A tyrosine on one of the target's helices, with a leucine and isoleucines nearby, offered a nonpolar patch amid charged and polar side chains. The target was the EIIA component of an ascorbate-specific phosphotransferase system from Brachyspira, and the binder was a nanobody. All structures here were modelled, so every effect on binding is a prediction, not a measurement.

Target sequence: MLKELLKDNIQIIDSVSDWQEALSIGAYCLLKKGFIKEEYIKAIINDVYKYGPYIVLTDGVAMPHSRPENGVIKKSMSLLKVRNAVDFYKTEKKVYLFFTLAAEDSNSHQDAVLELADFLCDNEKLNKLITEDLNEKEILNLI

Starting nanobody: QVQLQESGGGLVQPGGSLRLSCAASGTEYGLYAMGWYRQAPGKERELVASILINDDKKYAESVEGRFTISRDNVKNTLYLQMNSLKPEDTAMYYCRDKVTQSWGQGTQVTVSS

The predicted pose of the binder on its target:
């Protein structure tokens, strides 16, 4: 479930210098825990340059990810919340929430996307997550 | 707990060079996302250069072409090579770990005749 994936994988910061920094910081805990390889982070950034802002799901939210062969070790997800809006590559959309996804295969990817999509459709919960000063425990309770 | 110690600052003439070092300890994954910042008297602290895990580097416009950020993950040390120094580069220079949001104590760079 989304809550179980995100436990101990949530970070909140005030601001970042750019979207590449956001992607790097957002993936850090997965790298530290051994769920992804360093090359996975590089692949996500390179894929954005190559294919555009495909990871921006809606205004306020991105789901950084790449193909499993680019360095996924274990199914995992992290959340980075940035309090100040982050400008993203070649789009007018602003991003506050970075849900980094590492999926081992197509089924794990689809399951994670569906669980995240269910949360993102709840506009009240989404707006609360973006705008309120919640700690990690409160974020987990919201999700 | 990440701890950062800058060194290599000093007094230098215009056009000269300095190499700043930032020794990091207590890191769980080494030098992941790092930056050099500077603060001149009476001004806000500003980003000078940054380096990410993918070796993506960014520089302030005022230093591009003159400064080079690099890292040595064996020595756990971040570097800033500063060439063609100008009086306006005079500032306290700080190392930052962007993941933990930690700062070093700073090292002074003074560029004057």
């Amino acid at each position: 479930m989304l809550k179980e994936l995100l436990k101990d994988n949530i970070q909140i910061i005030d601001s970042v210098s750019d979207w590449q920094e956001a992607l790097s910081i957002g993936a850090y805990c997965l790298l530290k825990k051994g769920f992804i390889k360093e090359e996975y982070i590089k692949a996500i950034i390179n894929d954005v340059y190559k294919y555009g802002p495909y990871i921006v799901l809606t205004d306020g939210v991105a789901m950084p990810h790449s193909r499993p062969e680019n360095g996924v070790i274990k199914k995992s997800m992290s959340l980075l919340k940035v309090r100040n809006a982050v400008d993203f590559y070649k789009t007018e959309k602003k991003v506050y929430l970075f849900f980094t996804l590492a999926a081992e295969d197509s089924n794990s990817h689809q399951d994670a996307v569906l669980e995240l999509a269910d949360f993102l459709c709840d506009n009240e919960k989404l707006n609360k997550l973006i705008t309120e000063d919640l700690n990690e425990k409160e974020i987990l309770n919201l999700i | 707990q990440v701890q950062l110690q800058e060194s290599g600052g000093g007094l230098v003439q215009p056009g000269g060079s300095l190499r700043l070092s930032c020794a990091a300890s207590g890191t769980e994954y080494g030098l992941y996302a790092m930056g050099w910042y500077r603060q001149a008297p009476g001004k806000e602290r500003e980003l000078v250069a940054s380096i990410l895990i993918n070796d993506d580097k960014k520089y302030a416009e005022s230093v591009e072409g003159r400064f080079t950020i690099s890292r040595d993950n064996v020595k756990n040390t971040l570097y800033l090579q500063m060439n063609s120094l100008k009086p306006e580069d005079t500032a306290m220079y700080y190392c930052r770990d962007k993941v933990t949001q930690s700062w070093g104590q700073g090292t002074q760079v003074t560029v004057s005749s």

Residues are numbered sequentially along each chain, without an antibody numbering scheme. Mutations always refer to the binder, and each design was built on and compared with the running best, initially the starting nanobody.

## Design 1: I53K

Binder Ile53, in CDR2, rested against target Glu38. With lysine there, predicted affinity was essentially unchanged, and the starting nanobody remained the running best. Lys53 formed a salt bridge with Glu38, but neighbouring contacts shifted, and an exposed ion pair may gain little over hydration.

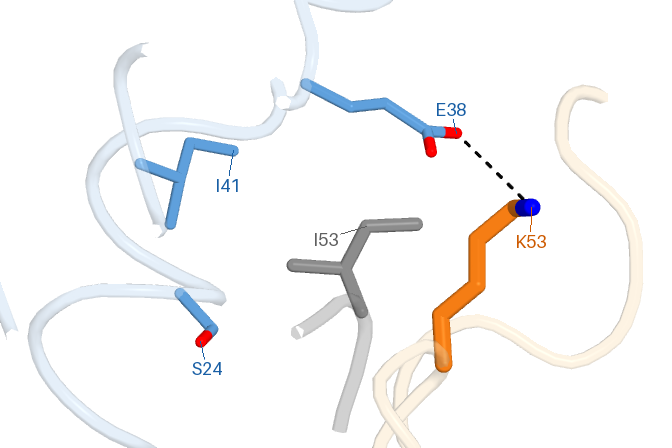
I53K beside target Ser24, Glu38 and Ile41, with the old side chain gray, the new one orange and target residues blue. The close-ups each come from a single predicted structure, whose polar contacts are dashed; only those that persist from model to model count as bonds in the text.

## Design 2: I53F

The same isoleucine, touching only target Glu38, became phenylalanine. Predicted affinity rose sharply, making this the running best. Phe53 lay against target Ser24, Glu38, Ile41 and Lys42. The broad ring probably covered surface between the helices that isoleucine could not reach, including the nonpolar stems of the charged residues.

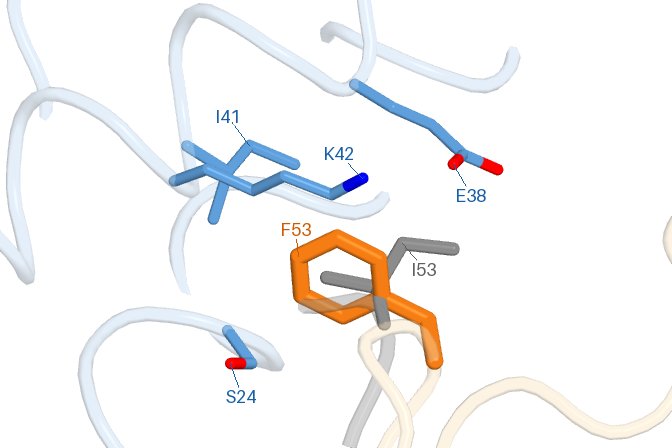
I53F with target Ser24, Glu38, Ile41 and Lys42.

## Design 3: Y32N

Binder Tyr32, in CDR1, hydrogen-bonded to the backbone of target Ser24 and packed against Ser24, Tyr28 and Leu31. The asparagine variant ranked far lower and was dropped. No reliable pose emerged, but a short amide would presumably neither cover this patch nor reach the backbone.

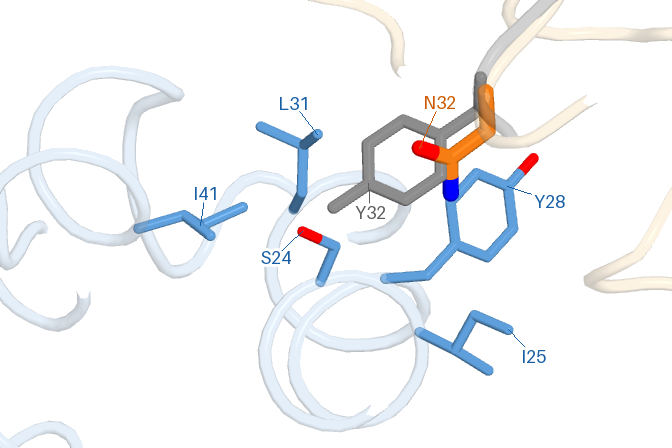
Y32N laid onto the earlier pose, near target Ser24, Tyr28 and Leu31.

## Design 4: Y32E+F53L+V99D

Binder Tyr32 and Phe53 lay against the target's helices, while Val99, in CDR3, touched target Tyr28 and made a backbone hydrogen bond to Gln11. This design was predicted to bind much worse and was discarded. Its placement was uncertain. Losing both rings and bringing carboxylates to a nonpolar patch could each have hurt.

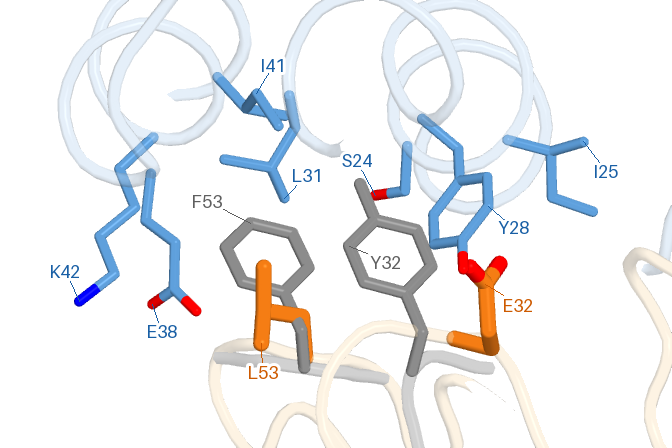
F53L and Y32E laid onto the earlier pose, near target Ser24, Tyr28, Leu31 and Ile41.

## Design 5: Y32F+N54D+K98R

Besides Tyr32, this design changed binder Asn54, which touched target Lys42, and Lys98, which paired with Glu21 and hydrogen-bonded to Ser17. Predicted affinity fell steeply, so the running best stood. Phe32 kept the packing, Asp54 still touched Lys42 and Arg98 kept the salt bridge, but the hydrogen bonds to Ser24 and Ser17 vanished. Those losses may explain the fall, although neither was tested alone.

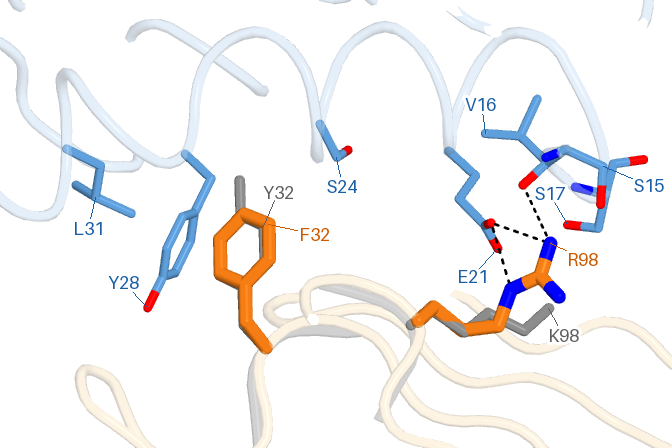
Y32F and K98R with target Ser17, Glu21, Ser24 and Tyr28.

## Design 6: Y29F+F53N+V99R

Binder Tyr29 and Val99 both leaned on target Tyr28, and Phe53 covered the surface around Ile41. The predicted effect was strongly negative, and nothing was kept. The model could not place this binder confidently. Exchanging Phe53 for a small polar residue was a plausible cause, though bulky, charged Arg99 was another.

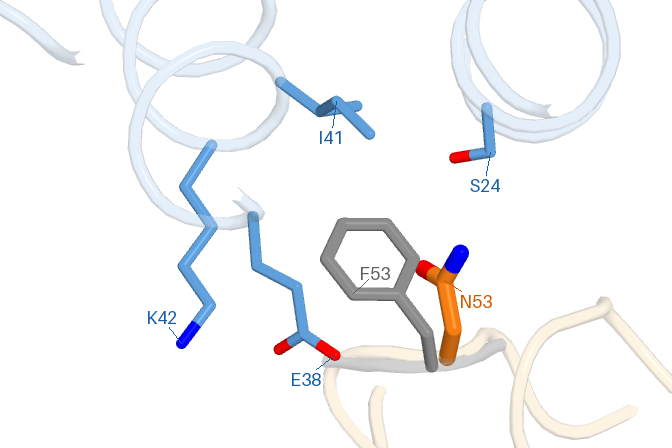
F53N laid onto the earlier pose, near target Ser24, Glu38, Ile41 and Lys42.

## Design 7: N54D+D56L+Q101E

Binder Asn54 touched target Lys42, Asp56 had no steady partner, and Gln101 met Ile13 and the backbone of Asp14. The combination was predicted to bind better and became the running best. Asp54 stayed on Lys42, and Leu56 reached target Gln20. Glu101 hydrogen-bonded to the backbones of Asp14 and Ser15, despite the like charge on Asp14. The added contacts may have outweighed that repulsion, but no single mutation could be credited.

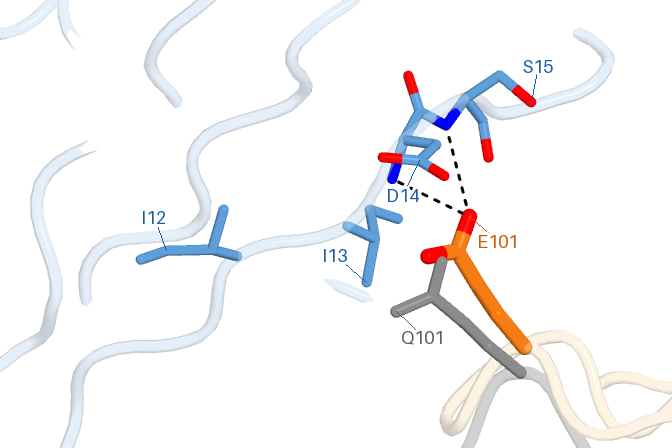
Q101E with target Ile13, Asp14 and Ser15.

## Design 8: L52I+D54N+L56H

In CDR2, Leu52 packed against target Gln20 and Glu21, Asp54 against Lys42, and Leu56 against Gln20. Predicted affinity was higher, and this design took over as the running best. Ile52 kept the same partners, Asn54 only grazed the target, and His56 hydrogen-bonded to Asp18 and Gln20. Binder Ser50 and Lys58 gained hydrogen bonds to target Ser17, although Lys58 gave up its salt bridge with Asp18 and its bond to Gln20, and Glu101 its bond to Ser15. The rearranged network probably suited this polar edge.

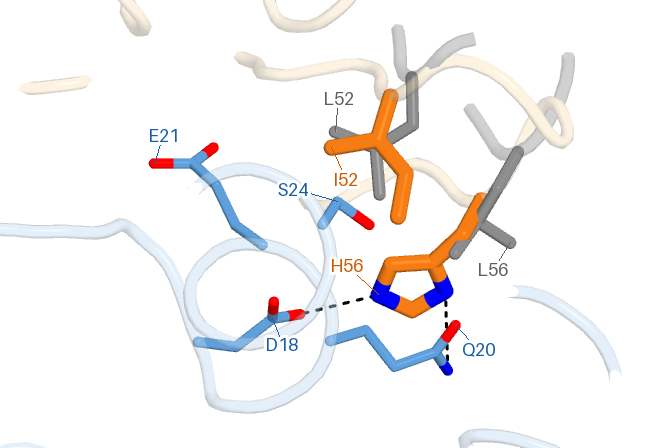
L52I and L56H with target Asp18, Gln20 and Glu21.

## Design 9: I52L+H56N+E101Q

Binder Ile52 touched target Gln20 and Glu21, His56 bonded to Asp18 and Gln20, and Glu101 to the Asp14 backbone. This design ranked lower and was set aside. Leu52 packed as before, Asn56 touched Gln20 without hydrogen bonds, and Gln101 bonded to the Ile12 backbone instead. Relieving the like-charge contact apparently did not make up for the lost interactions.

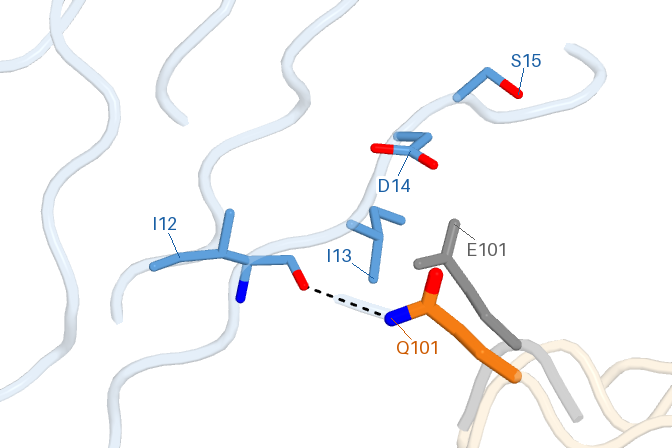
E101Q with target Ile12, Ile13 and Asp14.

## Design 10: E28Q+H56S+V99N

Binder Glu28 formed a salt bridge with target Lys32, His56 engaged Asp18 and Gln20, and Val99 met Gln11 and Tyr28. Predicted affinity fell a long way, leaving the running best in place. Gln28 lost the salt bridge, and Ser56 scarcely reached Gln20. Asn99 kept valine's contacts but set a polar group against Tyr28. All three changes might have contributed.

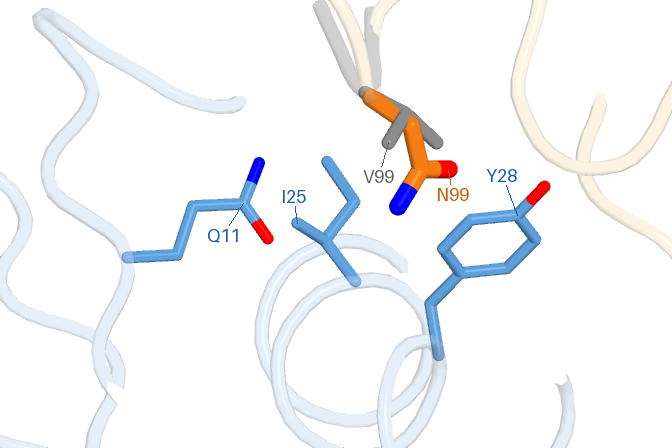
V99N with target Gln11, Ile25 and Tyr28.

## Design 11: N54S

Binder Asn54 only brushed target Gln20, Lys42 and Ile45. With serine, the design ranked about level and was not adopted. Ser54 packed against Lys42, and binder Glu101 regained its bond to Ser15. Position 54 seemed peripheral enough to accept either small polar residue.

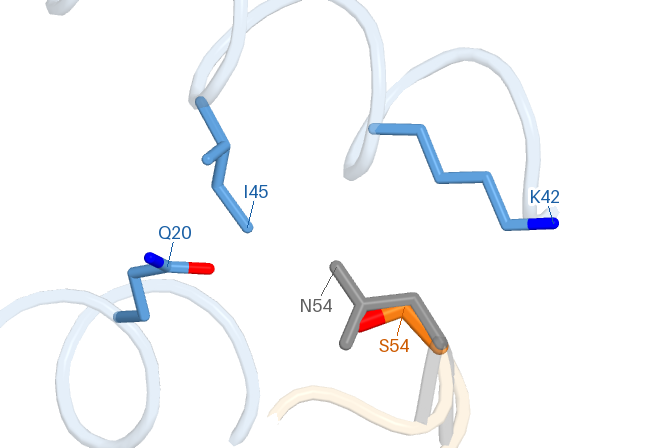
N54S with target Gln20, Lys42 and Ile45.

## Design 12: Y32D+N54G+K98L

Binder Tyr32 sat on the Tyr28 patch, Asn54 made glancing contacts, and Lys98 engaged target Ser17 and Glu21. The variant was predicted to bind far worse and went no further. No dependable pose was found. Aspartate probably suited the nonpolar patch poorly, and leucine could not replace lysine's salt bridge or hydrogen bond.

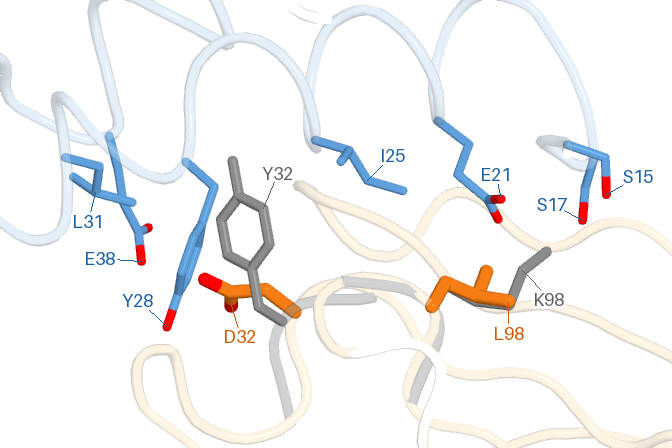
Y32D and K98L laid onto the earlier pose, near target Ser17, Glu21, Tyr28 and Leu31.

## Design 13: Y29F+F53V+K58T

Binder Tyr29 touched target Tyr28 and Leu31 and hydrogen-bonded to Glu38. Phe53 spanned the helices, and Lys58 touched Asp18 and bonded to the Ser17 backbone. Predicted affinity was much lower, so the running best held. Phe29 lost the hydrogen bond, Val53 reached only Glu38, and Thr58 merely touched Ser17. Valine's reduced coverage resembled that of the original isoleucine and probably accounted for part of the loss.

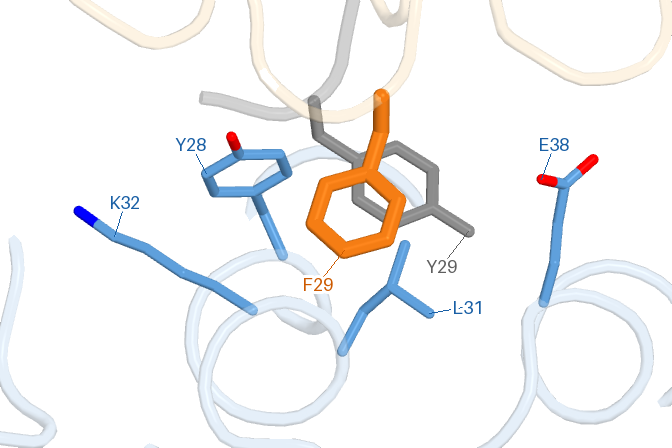
Y29F with target Tyr28, Leu31, Lys32 and Glu38.

## Design 14: A33I+K58H+E101M

Binder Ala33 touched target Ile25, while Lys58 and Glu101 bonded to the backbone at Ser17 and Asp14, respectively. The predicted effect was negative and large, and the mutations were dropped. Ile33 added contacts with target Glu21 and Ser24, but His58 and Met101 made neither backbone bond, and binder Val99 lost its bond to Gln11. The larger residue at 33 may have crowded the interface.

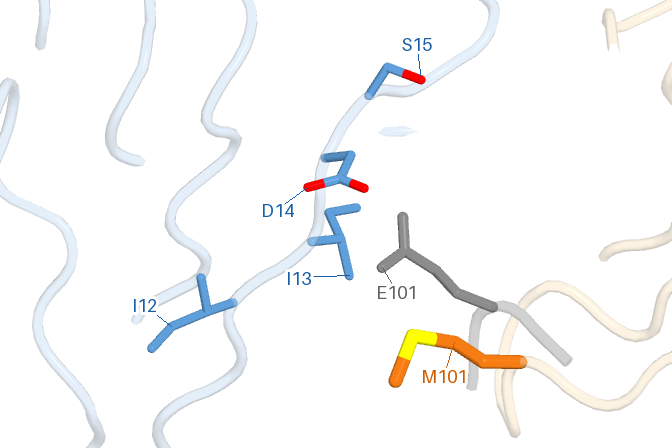
E101M with target Ile12, Ile13, Asp14 and Ser15.

## Design 15: Y32L+A33I+E101L

Binder Tyr32 engaged target Ser24, Tyr28 and Leu31, Ala33 touched Ile25, and Glu101 met Ile13 and Asp14. The design ranked far below the running best and was not kept. Without a trustworthy pose the cause stayed uncertain, but neither leucine could supply a side-chain hydrogen bond.

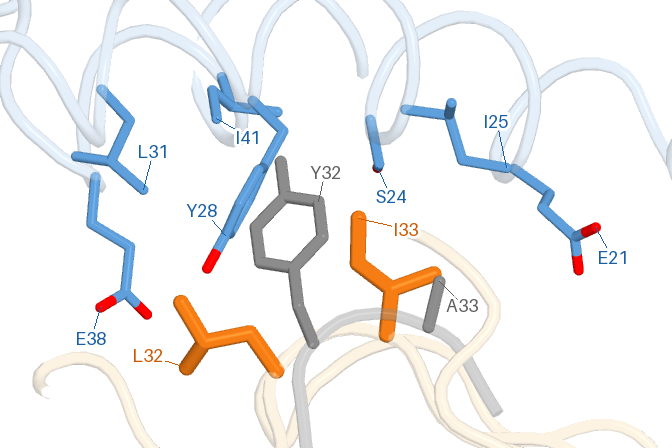
Y32L and A33I laid onto the earlier pose, near target Ser24, Ile25, Tyr28 and Leu31.

## What the target asked of a binder

Design 8 was the overall best, carrying L52I+I53F+D56H+Q101E relative to the start. It was predicted to bind far better than the starting nanobody, with a confidently modelled interface.

Final sequence: QVQLQESGGGLVQPGGSLRLSCAASGTEYGLYAMGWYRQAPGKERELVASIIFNDHKKYAESVEGRFTISRDNVKNTLYLQMNSLKPEDTAMYYCRDKVTESWGQGTQVTVSS

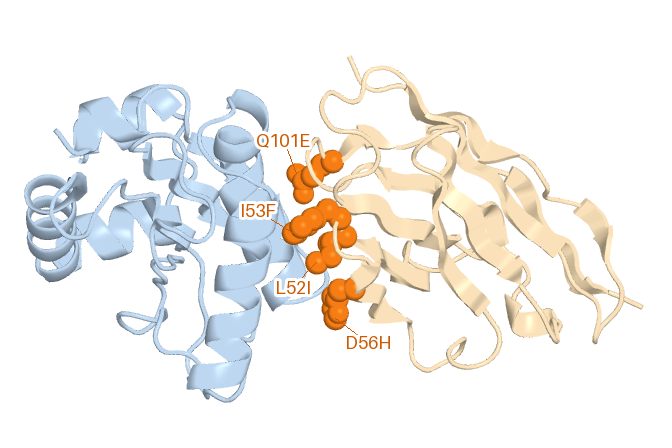
The final complex, with the target pale blue, the binder pale orange and side chains differing from the start as orange spheres.

The predictions favored aromatic rings against the target's helices: phenylalanine at binder position 53, covering Ser24, Glu38, Ile41 and Lys42, and tyrosine at 32, covering Tyr28 and Leu31 while bonding to the Ser24 backbone. Single mutations supported both choices.

The remaining preferences were less certain because they came from combined mutations. Binder Glu28 and Lys98 supplied opposite charges to target Lys32 and Glu21, and Tyr29 offered a hydroxyl to Glu38. His56, Lys58 and Glu101 hydrogen-bonded along the polar stretch from target Asp14 to Gln20. Modest nonpolar side chains sat at binder positions 33, 52 and 99, while 54 tolerated asparagine or serine.

The predictions argued against replacing either central ring with something smaller or charged, and against giving up hydrogen bonds for nonpolar bulk. A new salt bridge at position 53 brought no predicted gain, whereas broader packing there brought a large one.